Engineer: The target is a bacterial PilT protein domain protein, with this sequence: MNEKTPAIFLDTDVILDLLLKREPHFISARTLFARIETGQIQGFTSALVLWNIYYLVEKYASRKIARARVAKLRILLSILPVDDRIIEQALQSDIKDFEDAVQLFAARSQGIQTLITRNKKDYPKAEIQVMTPREFLETLYSAG

The starting minibinder, 72 residues long, is: SMTPRGKEYMGHLERAVKKDPELAARWDVMSPKIAALAAQGKGTEALSPEDAVELDAINIIVLRYFMFDDNN

Backbone model:
Amino acid sequence: MNEKTPAIFLDTDVILDLLLKREPHFISARTLFARIETGQIQGFTSALVLWNIYYLVEKYASRKIARARVAKLRILLSILPVDDRIIEQALQSDIKDFEDAVQLFAARSQGIQTLITRNKKDYPKAEIQVMTPREFLETLYSAG
Amino acid sequence: SMTPRGKEYMGHLERAVKKDPELAARWDVMSPKIAALAAQGKGTEALSPEDAVELDAINIIVLRYFMFDDNN
């Protein structure tokens, strides 16, 4: 049904840019998420990312806000599992940050071909497309 | 017929326009244009560039109500 709908994996920082309104990245993040909400883009993230979002929002705001944000995110995004094979792949990779490695291999495990991040250098040798939110949105405008 | 995501979005939009009369007015201008395209078997990708920008702006406001409006 949604074969032509672009599918993207969102890393933790892109989601935080939206939730914490972090400029200059917030502007493109809100457009990206608005298009996810309408169904023009199919958005994915991992269970590890949602755990981290909950932890951070609870710590710096409140449990009530953290629960609300995670509840809303899981409505918008498809949440990918993280299992032992993904952990093994992450440990064997050249990716410096362990969480980033887990995110990449969670995306690849489900055949997602595009990972969205604010810093492409965090994902060397990803073997899938790695783009910023702005770069990704520009590809949609050019195609259309 | 709408996809499940489309039905979900329409619910978000309906709640937002009930809270925001200015948004409701902007949607009243946009929705006939989308309906006309749908009657031709076309999606919102066929909107003019100007209407596409306005639709993004409307959808950003809908997202704000959905994501950040904890009490309503």

Analyst: Every structure and binding change discussed here is a computational prediction, not an observation.

Engineer: What happens with Leu63Val in the binder's third helix, together with Asp70Asn in its tail?

Analyst: The calculation strongly disfavors the mutant and finds no reliable way to place it. In the starting design, Leu63 rests against the target's Arg30, Phe33 and Ala34, and Asp70 forms a salt bridge with target Arg69. Valine is shorter and asparagine is uncharged, so either edit could be responsible. The starting design remains the running best.

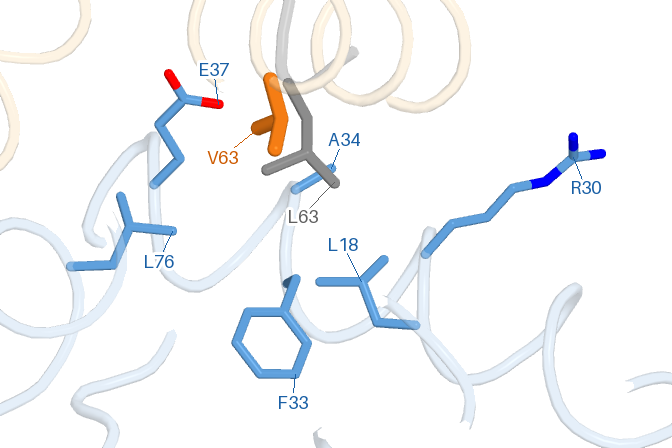
Leu63Val overlaid on the earlier pose near target Arg30, Phe33 and Ala34, with the old side chain gray, the new one orange and target residues blue. The close-ups each come from a single predicted structure, whose polar contacts are dashed; the discussion ignores those that don't recur across predictions.

Engineer: How about Glu8Tyr, in the first helix?

Analyst: Predicted binding is weaker, so the edit is dropped. Tyrosine lies against target Ile75, just as glutamate did. Elsewhere, the binder's Met67 gains contact with target Leu76, while its Phe66 loses contact with target Glu37. These small shifts don't clearly explain the decline.

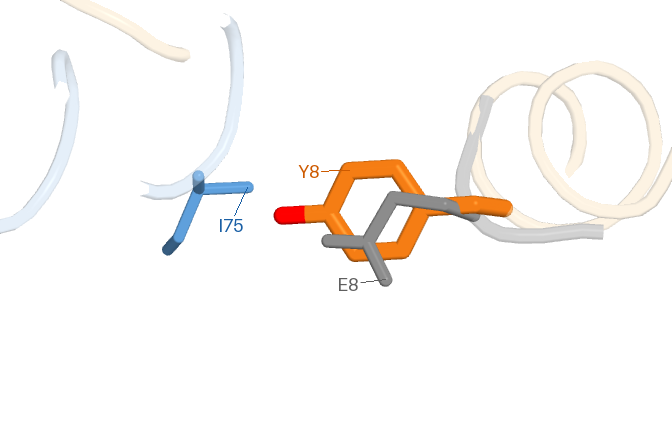
Glu8Tyr beside target Ile75.

Engineer: What does Arg5Leu do, in the same helix?

Analyst: It makes predicted binding much weaker, with no trustworthy placement, and is discarded. Arg5 lies along the target's Thr38 and Gly39 and hydrogen-bonds to the backbone of target Ile75. Leucine's side chain cannot donate a hydrogen bond, so the edit probably removes an anchor.

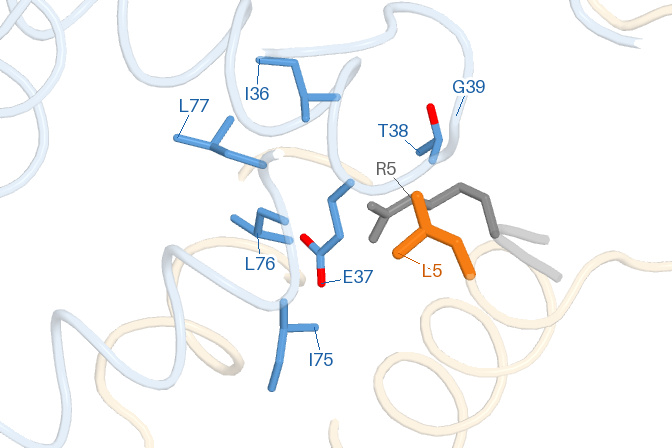
Arg5Leu overlaid on the earlier pose near target Thr38, Gly39 and Ile75.

Engineer: And Gly6Gln in the first helix with Arg64Glu in the third?

Analyst: The calculation favors this mutant, which becomes the running best. Neither original residue had a steady contact. Now Gln6 grazes target Thr38, and Glu64 forms a salt bridge with target Arg30. The binder's Leu63, Met67 and Asp69 also gain contacts with the target's Glu37, Leu18 and Lys72, respectively, though its Phe66 loses Glu37. Removing a positive charge near Arg30 plausibly helps, and glutamine suits a helix better than glycine does, but the two effects can't be separated.

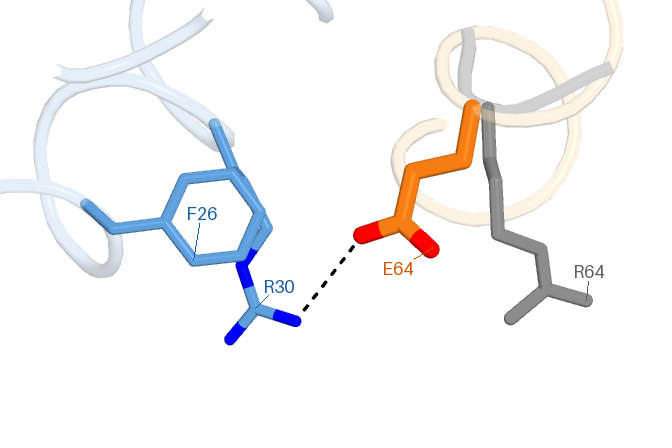
Arg64Glu beside target Phe26 and Arg30.

Engineer: On that background, what do Leu63Val and Asp70Asn do?

Analyst: Predicted binding is weaker than for the running best, and the pair is set aside. This time there is a complex to read. Val63 keeps the target's Phe33, Ala34 and Glu37 but no longer reaches Arg30. Asn70 gives up the salt bridge and only brushes the target's Ala68 and Arg69. The binder's Met67 picks up target Leu73 and Leu76, apparently too little to compensate. Both reach and charge are lost, so either may matter.

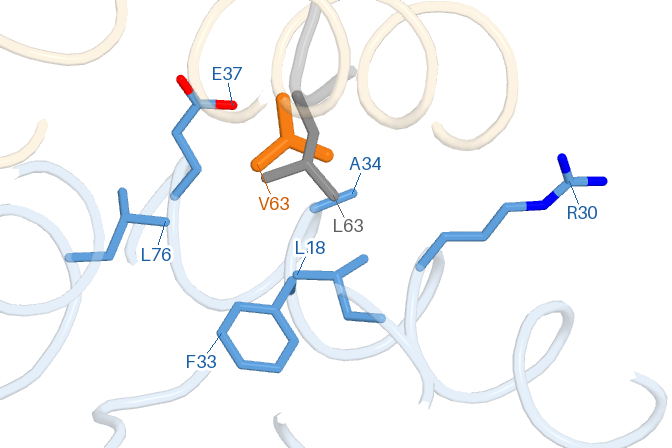
Leu63Val among target Arg30, Phe33, Ala34 and Glu37.

Engineer: What about Gln6Leu, Tyr9Gln and Met67Tyr together?

Analyst: They are heavily disfavored by the calculation, which leaves the binding arrangement uncertain. In the running best, Gln6 has only a glancing contact, Tyr9 covers the target's Glu37 and Thr38, and Met67 nestles among target Leu18, Leu19 and Lys72. Losing the ring at 9 could cost contact surface, and a rigid ring at 67 may fit poorly where flexible methionine sat. No single edit can be blamed, and none is kept.

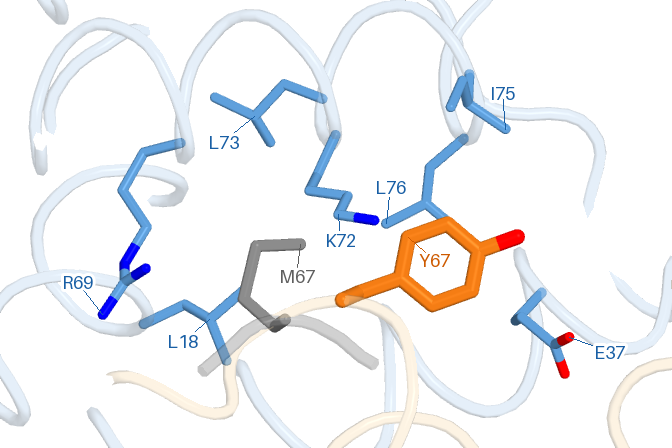
Met67Tyr near target Leu18, Lys72, Leu73 and Leu76.

Engineer: How does the binder fare with Arg5Leu, Asn59His and Glu64Lys?

Analyst: Predicted binding falls sharply, no dependable complex emerges, and the running best stands. The mutant gives up Arg5's hydrogen bonds to the backbone of target Ile75 and Leu76, and replaces Asn59, which touches target Thr38. It also puts a positive charge back near target Arg30. Arg5Leu was very damaging alone, so it may be enough to account for this.

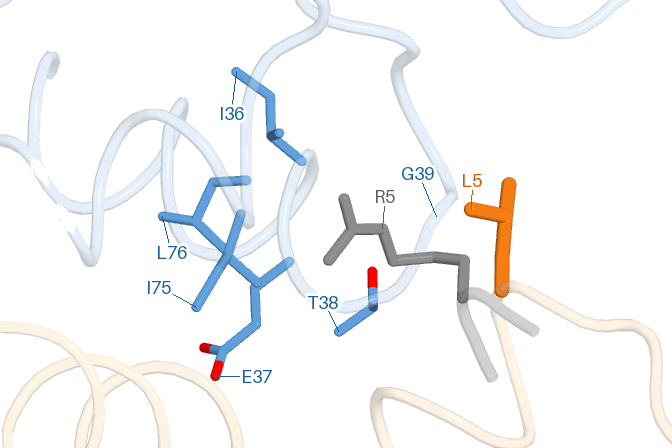
Arg5Leu near target Gly39, Ile75 and Leu76.

Engineer: Take Asn59Ser, Phe66Tyr and Met67Glu, all in the third helix. What is the result?

Analyst: The calculation goes strongly against them and cannot settle on a position for the binder, so they are dropped. Phe66 normally sits against the target's Lys72, Ile75 and Leu76, with Met67 beside target Leu18 and Leu19. Bringing a hydroxyl and a carboxylate onto this largely nonpolar surface probably carries a cost for stripping away their water. Serine may also fall short of target Thr38, so the cause remains open.

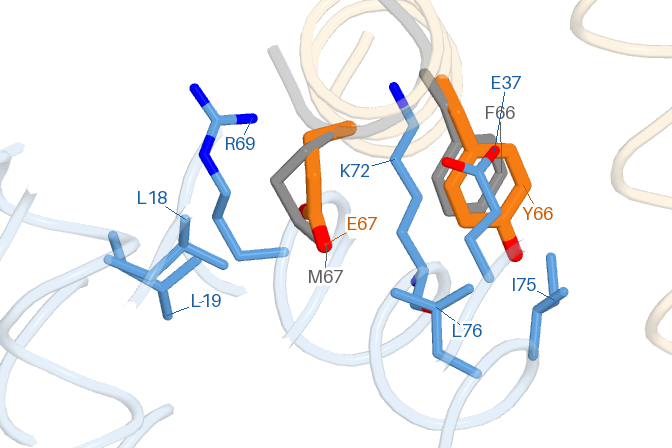
Met67Glu and Phe66Tyr overlaid on the earlier pose near target Leu18, Leu19, Lys72, Ile75 and Leu76.

Engineer: And the combination of Tyr9Trp, Ile60Leu and Phe68Asn?

Analyst: Much weaker binding is predicted, without a credible bound structure, and these edits are also left behind. Phe68 had spread across the target's Leu18, Leu19 and Lys21, which small, polar asparagine would struggle to cover. But tryptophan also adds bulk where Tyr9 met target Glu37 and Thr38, and leucine changes the shape where Ile60 met target Arg30 and Thr31. Any of them could contribute.

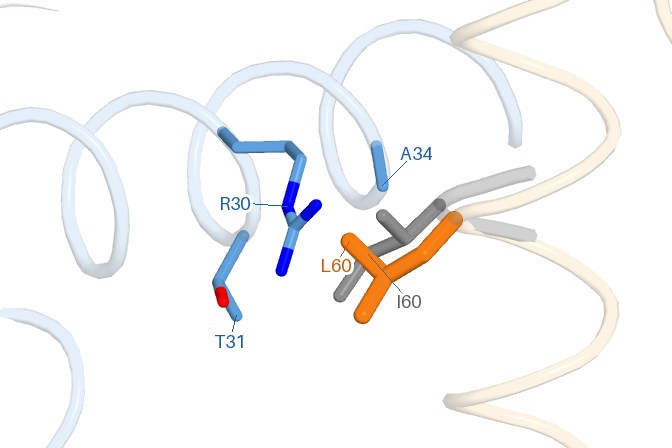
Ile60Leu beside target Arg30, Thr31 and Ala34.

Engineer: What does Asp56Glu do by itself, in the third helix?

Analyst: It strengthens predicted binding and joins the running best. Both residues form a salt bridge with target Arg35, so no new partner explains the gain. Glutamate's extra methylene may allow a more comfortable geometry, and glutamate generally suits helices better than aspartate.

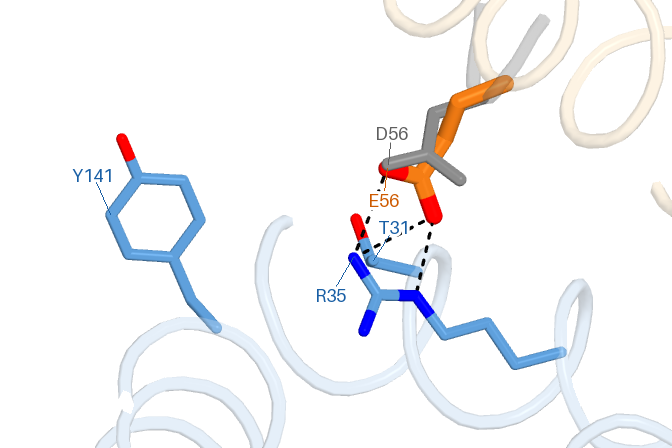
Asp56Glu near target Thr31, Arg35 and Tyr141.

Engineer: How about Asn59His on its own?

Analyst: Predicted binding is essentially unchanged, and Asn59 stays. Histidine touches target Thr38 as asparagine did, so the position seems to accept either polar side chain. That also makes this edit an unlikely cause of the earlier loss alongside Arg5Leu and Glu64Lys.

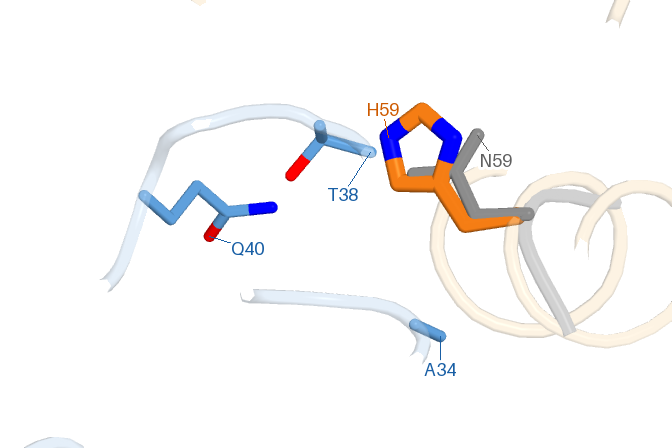
Asn59His near target Ala34, Thr38 and Gln40.

Engineer: What comes of Phe66Glu?

Analyst: The edit is strongly disfavored by the calculation, with no convincing docked arrangement, so Phe66 is retained. Its ring covers the target's Ile75 and Leu76 and lies against Lys72. That lysine might look like a partner for glutamate, but any attraction apparently cannot replace the nonpolar contact. As a lone edit, this points directly to the importance of position 66.

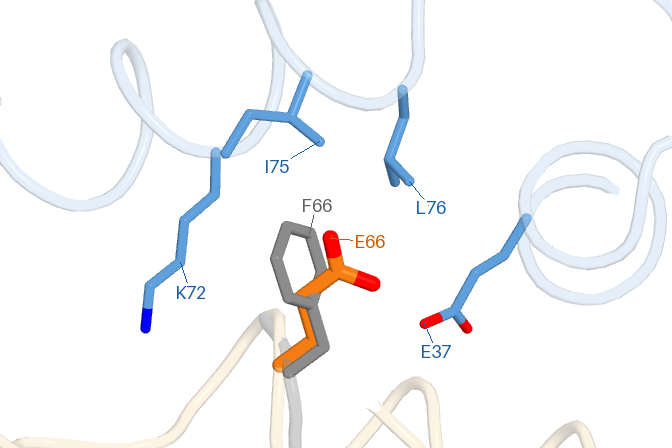
Phe66Glu overlaid on the earlier pose near target Glu37, Lys72, Ile75 and Leu76.

Engineer: What about Asp28Glu in the second helix, with Met67Ile and Phe68Tyr in the third?

Analyst: Predicted binding is stronger, and all three enter the running best. Position 28 has no steady target contact before or after. Ile67 keeps the target's Leu19 and Lys72, but loses methionine's contact with Leu18 and the backbone hydrogen bond to Arg69. Tyr68 still lies against target Leu19 and Lys21, and now hydrogen-bonds to the backbone of target Leu18.

The binder's tail engages more too. Asp69 forms a salt bridge with target Lys72, Asn71 makes a backbone hydrogen bond with that lysine, and Asp70 touches target Ile65. Adding a hydrogen bond while preserving a ring and its nonpolar neighbor is a plausible benefit, but the credit belongs to the set.

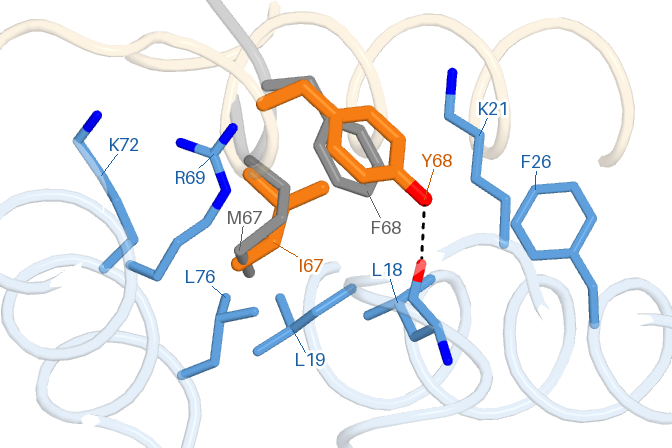
Met67Ile and Phe68Tyr near target Leu18, Leu19, Lys21 and Lys72.

Engineer: How do Glu56Ala and Phe66Ala fare together?

Analyst: Predicted binding drops steeply, and the mutant's position on the target becomes unreliable. Neither edit is kept. Alanine can supply neither Glu56's salt bridge to target Arg35 nor Phe66's broad contact with target Lys72, Ile75 and Leu76. The result fits the sensitivity already seen at 66, but it doesn't reveal how much the salt bridge is worth.

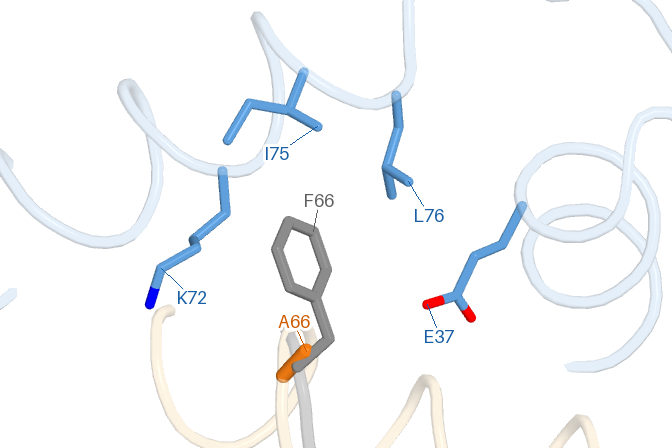
Phe66Ala overlaid on the earlier pose near target Lys72, Ile75 and Leu76.

Engineer: And Glu64Gln?

Analyst: The calculation shows no real preference, so Glu64 stays. Glutamine still lies against target Arg30, with a hydrogen bond replacing the salt bridge. A negative charge therefore seems optional here. Taken with the arginine and lysine versions, this suggests that what matters is a compatible polar partner for Arg30 that doesn't repel it.

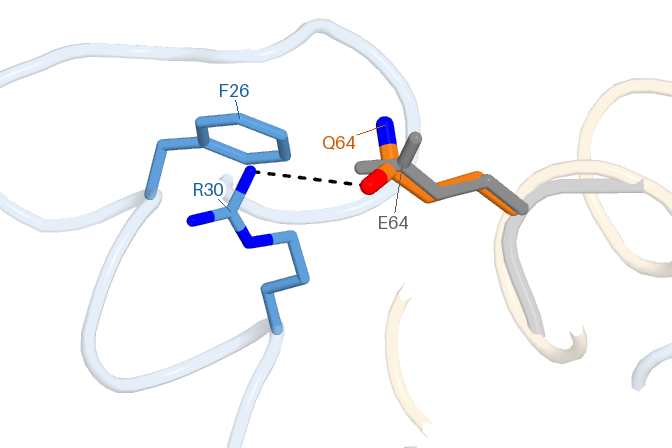
Glu64Gln beside target Phe26 and Arg30.

Engineer: What happens with Glu8Asp and Asp70Gln?

Analyst: The pair makes predicted binding far weaker and is not adopted. The shorter Asp8 only skims target Ile75. Gln70 keeps contact with target Ile65 but loses the salt bridge to target Arg69, and the neighboring binder residue Asp69 loses its own to target Lys72. Loosening of the tail is a reasonable explanation, though the shortening at 8 may share the blame.

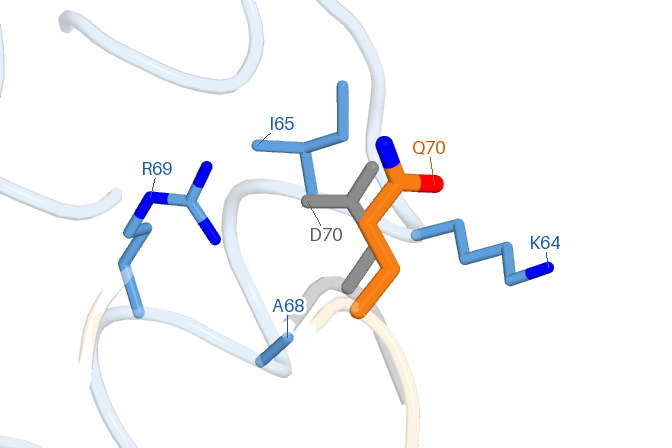
Asp70Gln near target Lys64, Ile65, Ala68 and Arg69.

Engineer: Which design comes out best overall?

Analyst: The one carrying Gly6Gln, Asp28Glu, Asp56Glu, Arg64Glu, Met67Ile and Phe68Tyr. Its predicted binding is far stronger than the starting design's, and its interface is modelled with confidence. Its sequence is: SMTPRQKEYMGHLERAVKKDPELAARWEVMSPKIAALAAQGKGTEALSPEDAVELEAINIIVLEYFIYDDNN

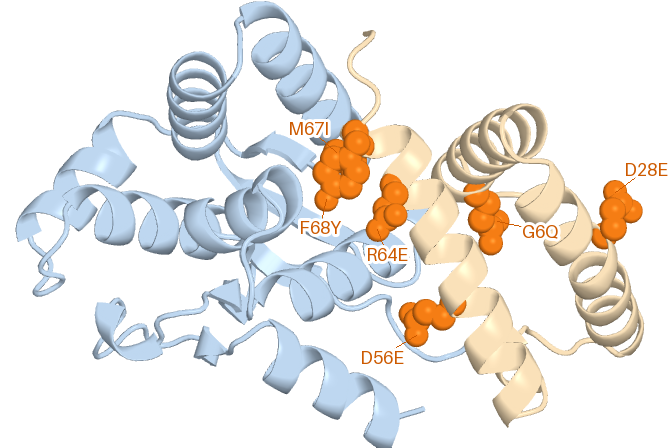
The whole final complex, with the target pale blue, the binder pale orange and side chains that differ from the start shown as orange spheres.

Engineer: So what does this target want from a binder?

Analyst: The predictions favor a third helix that presents nonpolar surface, flanked by acidic residues. Phe66 covers the target's Ile75 and Leu76, Leu63 spans target Arg30, Phe33 and Ala34, and Ile67 and Tyr68 meet target Leu19, with the tyrosine also hydrogen-bonding to the target backbone. Around them, the favored partners are Glu56 for target Arg35, glutamate or glutamine at 64 for target Arg30, and Asp69 and Asp70 for target Lys72 and Arg69.

In the first helix, the predictions favor Arg5 for its hydrogen bonds to the target backbone, and Glu8 against target Ile75. Tyr9 and His12 meet target Glu37, though their individual value is untested. Position 59 accepts asparagine or histidine.

The clearest edits to avoid are leucine at 5, glutamate at 66 and tyrosine at 8, each disfavored alone. Evidence from combined edits also argues, less firmly, against shortening 63 or 66, positive charge at 64, tyrosine or glutamate at 67, losing the ring at 68 and neutralizing 70.